A phenylalanine on an exposed β-strand sat in the middle of the binding site on the target, a Cupin 2 conserved barrel domain protein.

Target sequence: MTSNETGAGNGIFRRTVLKAGTATLGALGLGMITPVTASGQESTHSSETEEVDSPVGFGVEVLAGHANFPDEVAAEFRTTYDEGDSEAIVSNLPSDASSVIVAKVTWEPEGTSGWHTHPGPVIVSVAEGELQLINERDCVERTYGAGEAFIDPGQGNIHVASNPSTTDTAVAYATFLGVPDGEPATVWVAPADC

Starting minibinder, 69 residues: SDEEEEIKLKKGNIEVDIKIKVKGEKKKAEITLNAKTKHGTNELKLFAPKFNSAAIAYVSIIVLLKFKS

Folding the sequences together gives this model.
């Protein structure tokens, strides 16, 4: 067992900080000057440098860790959007829908989660500011402000959530359902072609 | 049995309809939750081998989101 020898021991938080610290690539591209000689020039090999996306200005604080109900539950989530690709996104958790994680998620101005998936459904309640959600399947920008909520069905649904404000922080509370023991709640993937 | 419970919750732009059905001799629980958000709808169906706290707690987690708005 290789303990937390690599530092903070919290992969999500540590990677977020590391990416933000080296992310002259696009962390502040919307409102800041980025050095031309930054590591962004290393993306000249897009076919070879097509790597998983990275969060920028994005923080996650676990409020309640991975907990399991003692009972078995199967679940089916079905999400339908009003605009764009309105075909239902169906996620099935046939035998392991019993886990819960609760987190506070914070986006700095212009911050982004990066493109990712979740193993199961995630219920997101926006507490402050505004979030822009984009799903890979239709590339439609959907916004949610304070007091509004959305549900990501999970599994294969590739999406990104970003703070479009140049000045205000956004805050949401996320409840992750059906995350298997020992597995990450968020899996980053290559950026969608939107 | 035709035992059904329906709970309707509304806060802000979130509307949740919870229907709980108990079926069969083993009292299998089927819980359907329909949530409407700003840009679409979500349906959650839960299937449990009997009355259990996990299925009901799933619903309760969604209900708790209302206290933040």
């Amino acid at each position: 067992m290789t303990s937390n020898e690599t530092g903070a021991g919290n992969g999500i938080f540590r990677r977020t900080v590391l990416k933000a610290g080296t992310a002259t690539l696009g962390a502040l591209g919307l409102g800041m000057i980025t050095p031309v000689t930054a590591s962004g020039q290393e993306s000249t090999h897009s076919s070879e440098t097509e790597e998983v996306d990275s969060p920028v200005g994005f923080g996650v604080e676990v409020l309640a860790g991975h907990a399991n109900f003692p009972d078995e539950v199967a679940a089916e989530f079905r999400t339908t959007y009003d605009e764009g690709d309105s075909e239902a996104i169906v996620s099935n958790l046939p035998s392991d829908a019993s886990s819960v994680i609760v987190a506070k998620v914070t986006w700095e101005p212009e911050g982004t989660s990066g493109w990712h998936t979740h193993p199961g459904p995630v219920i997101v309640s926006v507490a402050e500011g505004e979030l822009q959600l984009i799903n890979e399947r239709d590339c439609v920008e959907r916004t949610y402000g304070a007091g509004e909520a959305f549900i990501d069905p999970g599994q294969g649904n590739i999406h990104v959530a970003s703070n479009p404000s140049t000045t205000d922080t956004a805050v949401a509370y996320a409840t992750f359902l059906g995350v298997p023991d020992g597995e990450p709640a968020t899996v980053w993937v290559a950026p969608a072609d939107c | 049995s035709d035992e059904e419970e329906e709970i309707k919750l509304k806060k802000g732009n979130i509307e949740v309809d919870i229907k709980i059905k108990v079926k069969g001799e083993k009292k299998k629980a089927e819980i359907t939750l329909n949530a409407k958000t700003k840009h679409g709808t979500n349906e959650l169906k839960l299937f449990a081998p009997k009355f259990n706290s996990a299925a009901i707690a799933y619903v309760s987690i969604i209900v708790l989101l209302k206290f933040k708005s």

That phenylalanine, F77, lay against binder L44. The binder's fourth strand paired with the target's strand through backbone hydrogen bonds to A74, E76, R78 and T80. All structures here were modelled, and every effect on binding was predicted from them rather than measured. Each design was made from, and compared with, the best so far, called the baseline. Mutations were always in the binder.

The first design carried A48F, on the fourth strand, where alanine only grazed target E72. The mutation appeared to improve predicted binding and was kept. The phenylalanine rested on target V73, probably adding nonpolar contact beyond the reach of a methyl group. The pose also shifted, bringing binder E3 against target I12 and R15, so the gain may not have been purely local.

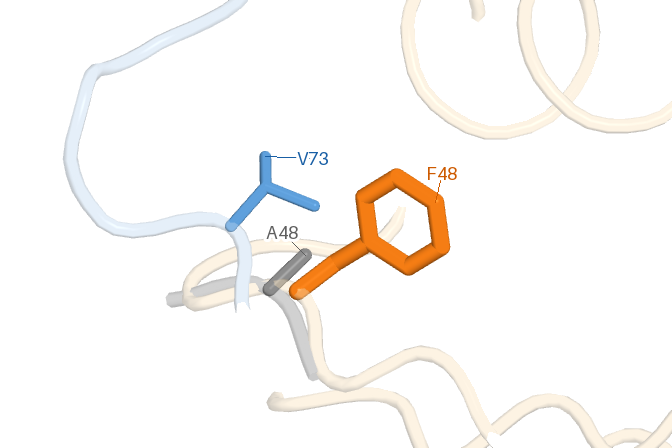
A48F beside target V73, with the old binder laid onto the new pose, the old side chain gray, the new one orange and the target blue. Dashes in these pictures mark polar contacts in a single prediction; the text follows the consensus of the predictions, so the two can differ.

Y58F altered a helix tyrosine that lay among target F69, V73, A97, S98, V100 and L177 and hydrogen-bonded to the A97 backbone. The modelled interface was likely worse than the baseline's, so tyrosine stayed. In a shifted pose, phenylalanine kept only F69 and L177. The hydroxyl had presumably anchored the ring in its pocket.

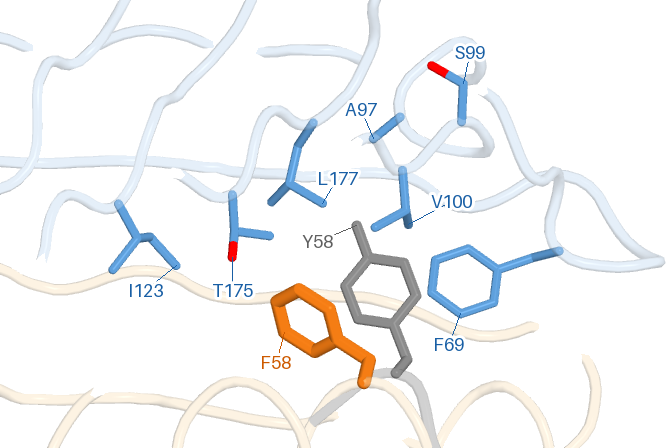
Y58F among target F69, A97, V100 and L177.

Farther along the helix, K66L replaced a lysine in marginal contact with target I123, S125 and A149. Binding was expected to strengthen, and this became the baseline. Leucine settled against I123, and its backbone hydrogen-bonded to S125. This largely nonpolar patch probably suited a hydrocarbon better than a charge, which is costly to remove from water.

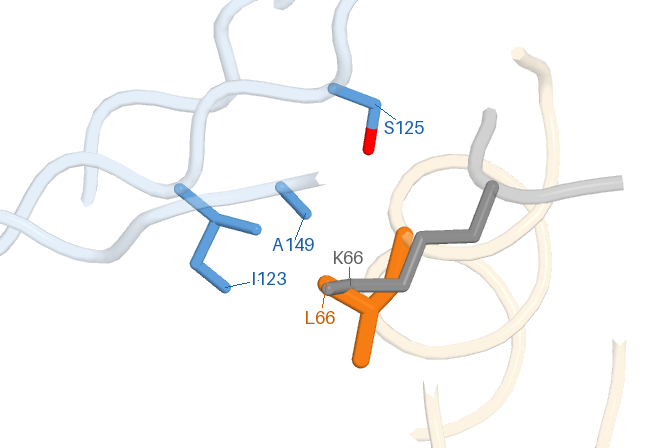
K66L with target I123, S125 and A149.

L65Y changed the neighbouring leucine, which touched target V102 and T175 and made a backbone hydrogen bond to S125. The design likely ranked above the baseline in predicted binding and was carried forward. Tyrosine kept V102 and traded the other contacts for target Y173, suggesting that contact between aromatic rings repaid the loss. Binder L44 also reached target L177.

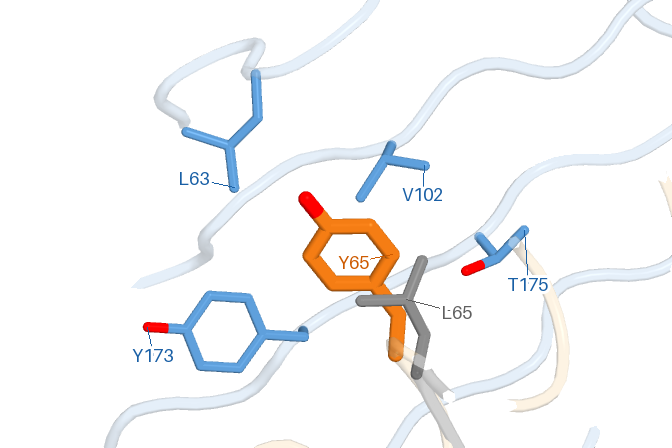
L65Y with target L63, V102, Y173 and T175.

L64R replaced a helix leucine that had no consistent partner on the target. It appeared to have no effect on predicted binding and was not kept. Arginine met target A20 and the pose moved, with binder E5 gaining a salt bridge to target R14 while contacts with target I12 and V17 were lost. These changes may have cancelled out.

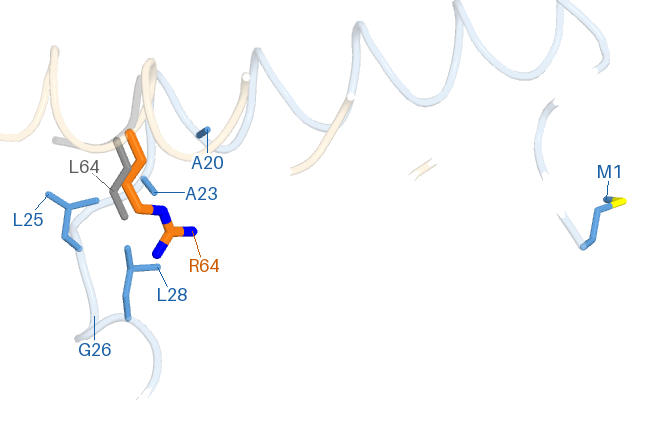
L64R near target A20, A23 and L25.

K68G removed a side chain that leaned on target Y173 from the loop after the helix. The computed interface was likely poorer than that of the baseline, which stood. Glycine merely brushed target S125, and the pose shifted. Lysine's long hydrocarbon stem had probably helped seat this end of the binder, and glycine may also have loosened the chain.

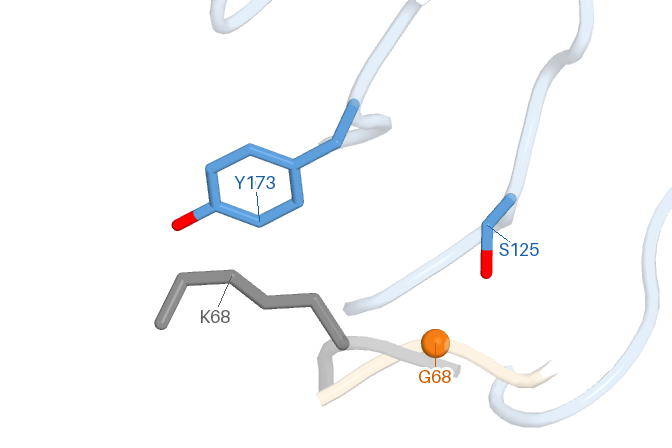
K68G with target S125 and Y173.

Y58I returned to the tyrosine, which now touched target F69, V73, V100 and L177 and still bonded to the A97 backbone. Binding was predicted to weaken greatly, and the mutation was dropped. Isoleucine reached only target F69 and S98. Like phenylalanine it could not make the hydrogen bond, and its lack of a ring plausibly explained the heavier penalty.

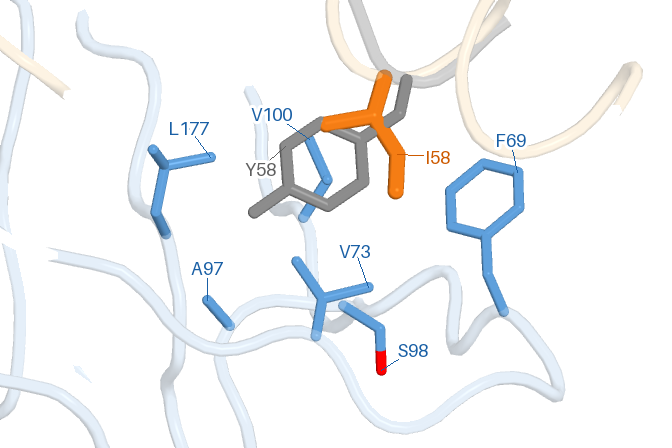
Y58I among target F69, V73, A97, S98, V100 and L177.

On the first strand, K10I replaced a lysine that scarcely reached target T2. In predicted binding the design likely ranked alongside the baseline, which was retained. Isoleucine found no lasting contact, as might be expected at the margin of an interface.

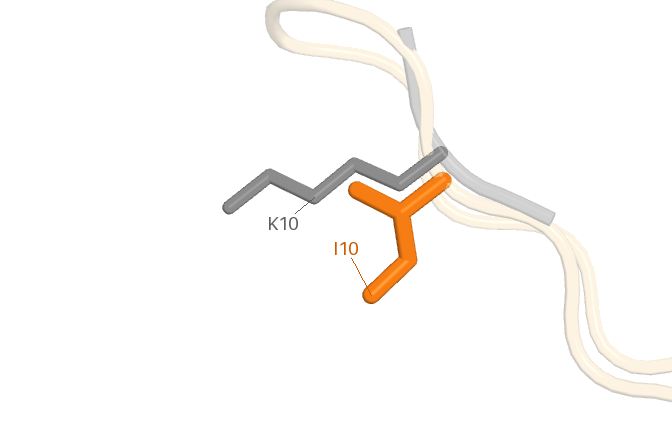
K10I, with no target residue close enough to draw.

N42Y changed a fourth-strand asparagine that sat against target F77 and I151 and hydrogen-bonded to T79. It appeared to impair predicted binding severely, so asparagine stayed. Tyrosine touched target F77, T79, F150 and I151, but the hydrogen bond vanished, as did one from the binder's T41 backbone to T79. The bulky ring probably disturbed a close polar fit that extra packing could not replace.

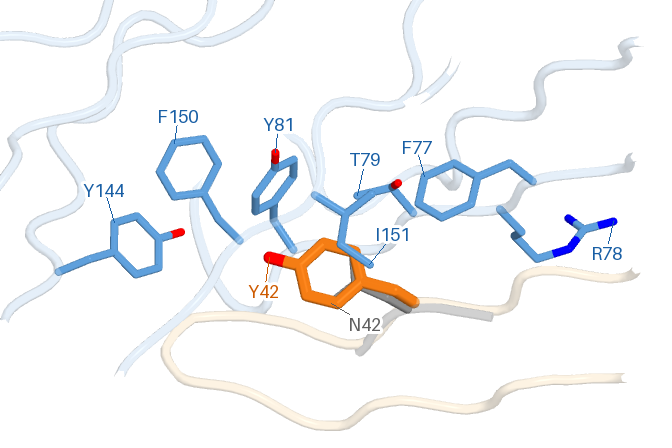
N42Y with target F77, T79, F150 and I151.

G40A/L66I changed two positions. The fourth-strand glycine skimmed target T80, Y81 and D82, while the helix leucine's only steady contact at this stage was its backbone bond to target S125. The modelled interface was likely better than the baseline's, and both mutations were kept. In a shifted pose, alanine met target Y81, and isoleucine lay against I123 with the S125 bond intact. Either added nonpolar contact could have helped, but neither mutation was tested alone.

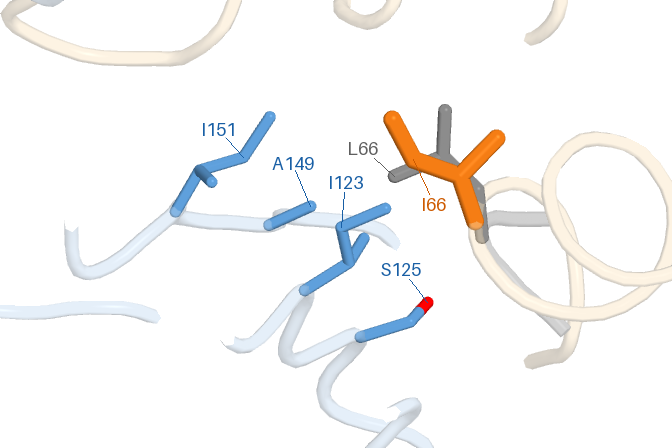
L66I with target I123, S125, A149 and I151.

K38V replaced a loop lysine that lay along target Y144 and E148, formed a salt bridge with E148 and hydrogen-bonded to the T143 backbone. Binding was expected to weaken, and lysine was retained. Valine only rested against E148. Losing the charge pair and the hydrogen bond was the likely cost.

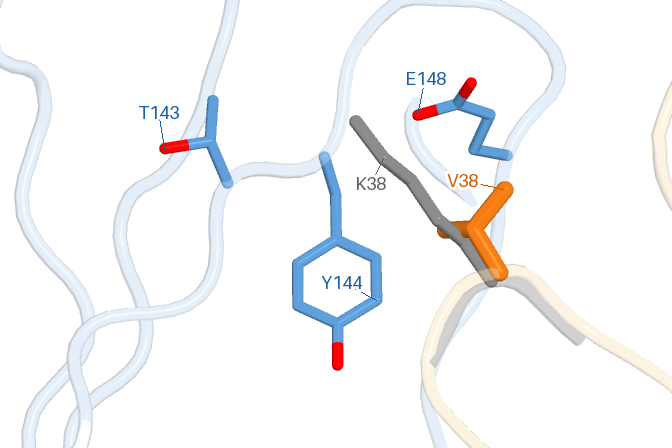
K38V with target T143, Y144 and E148.

E43F altered a fourth-strand glutamate whose backbone paired with that of target R78. The design likely ranked far below the baseline in predicted binding and was set aside. The binder could no longer be placed reliably on the target, so no contacts could explain the result.

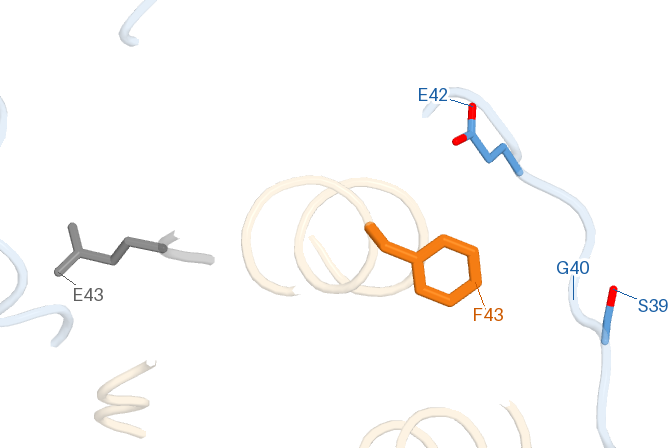
E43F, with the old binder laid onto the new pose and target S39, G40 and E42 drawn.

On the third strand, A35I enlarged an alanine that made no regular contact with the target. It appeared to improve predicted binding and joined the baseline. Isoleucine reached target I151, probably filling a nonpolar gap, and binder I18 gained contact with target F13.

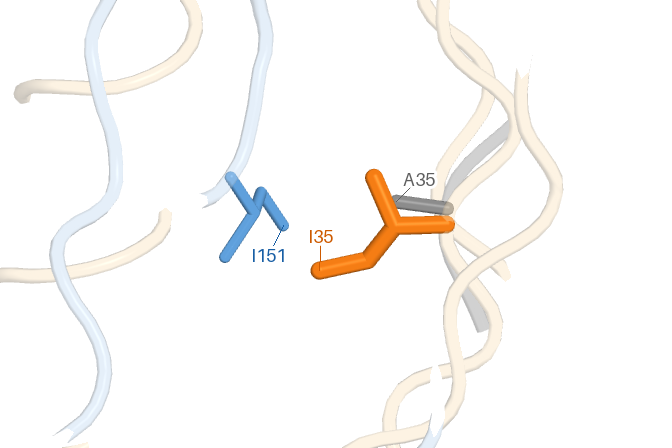
A35I beside target I151.

E5Q removed the charge from a first-strand glutamate that lightly touched target G9 and N10. The computed interface was likely equal to the baseline's, so glutamate stayed. Glutamine had no stable partner. Binder I7 and I18 lost contact with target F13 at no evident cost, suggesting that those contacts mattered little.

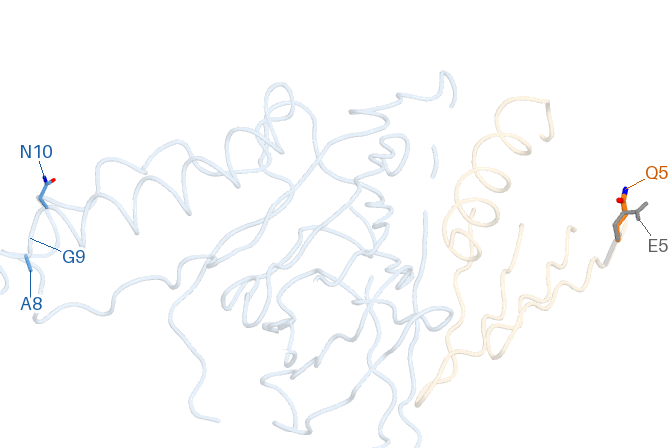
E5Q near target A8, G9 and N10.

I66R replaced the helix isoleucine that touched target I123 and bonded through its backbone to S125. Binding was predicted to weaken sharply, and isoleucine remained. Arginine still touched I123 and hydrogen-bonded to its backbone and to S125, but binder K68 lost its own backbone bond to S125. As with the original lysine, a charge probably fitted this patch poorly, even with hydrogen bonds to offset it.

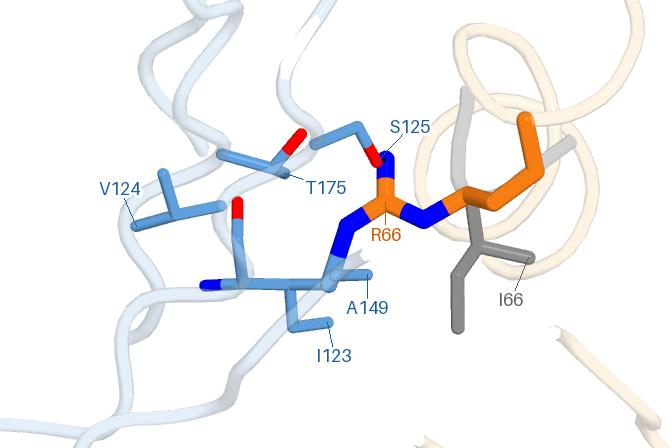
I66R with target I123, V124, S125, A149 and T175.

The best design overall carried A35I/G40A/A48F/L65Y/K66I. It ranked far above the start in predicted binding, and its interface was modelled with confidence.

Final sequence: SDEEEEIKLKKGNIEVDIKIKVKGEKKKAEITLNIKTKHATNELKLFFPKFNSAAIAYVSIIVLYIFKS

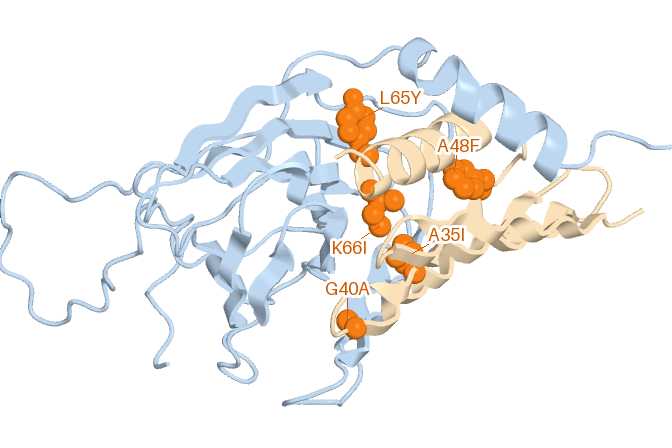
The final complex, with the target pale blue, the binder pale orange and the side chains that differ from the start as orange spheres.

Against this target, the predictions favored a binder strand paired with the backbone from target A74 to D82, flanked by nonpolar side chains: isoleucine at binder position 35 against target I151, and phenylalanine at 48 against target V73. Alanine at 40 fitted too, though its separate contribution was unknown. On the binder's helix they favored tyrosine at 58, with both ring and hydroxyl engaged, tyrosine at 65 beside target Y173, and leucine or isoleucine at 66 against target I123. Binder N42, K38 and K68 were worth keeping for their contacts with target T79, E148 and Y173, respectively.

The predictions disfavored aromatic replacements at binder positions 42 and 43, positive charge at 66, and trimming the side chains at 38, 58 or 68. The mutations tried at the peripheral positions 5, 10 and 64 made little predicted difference.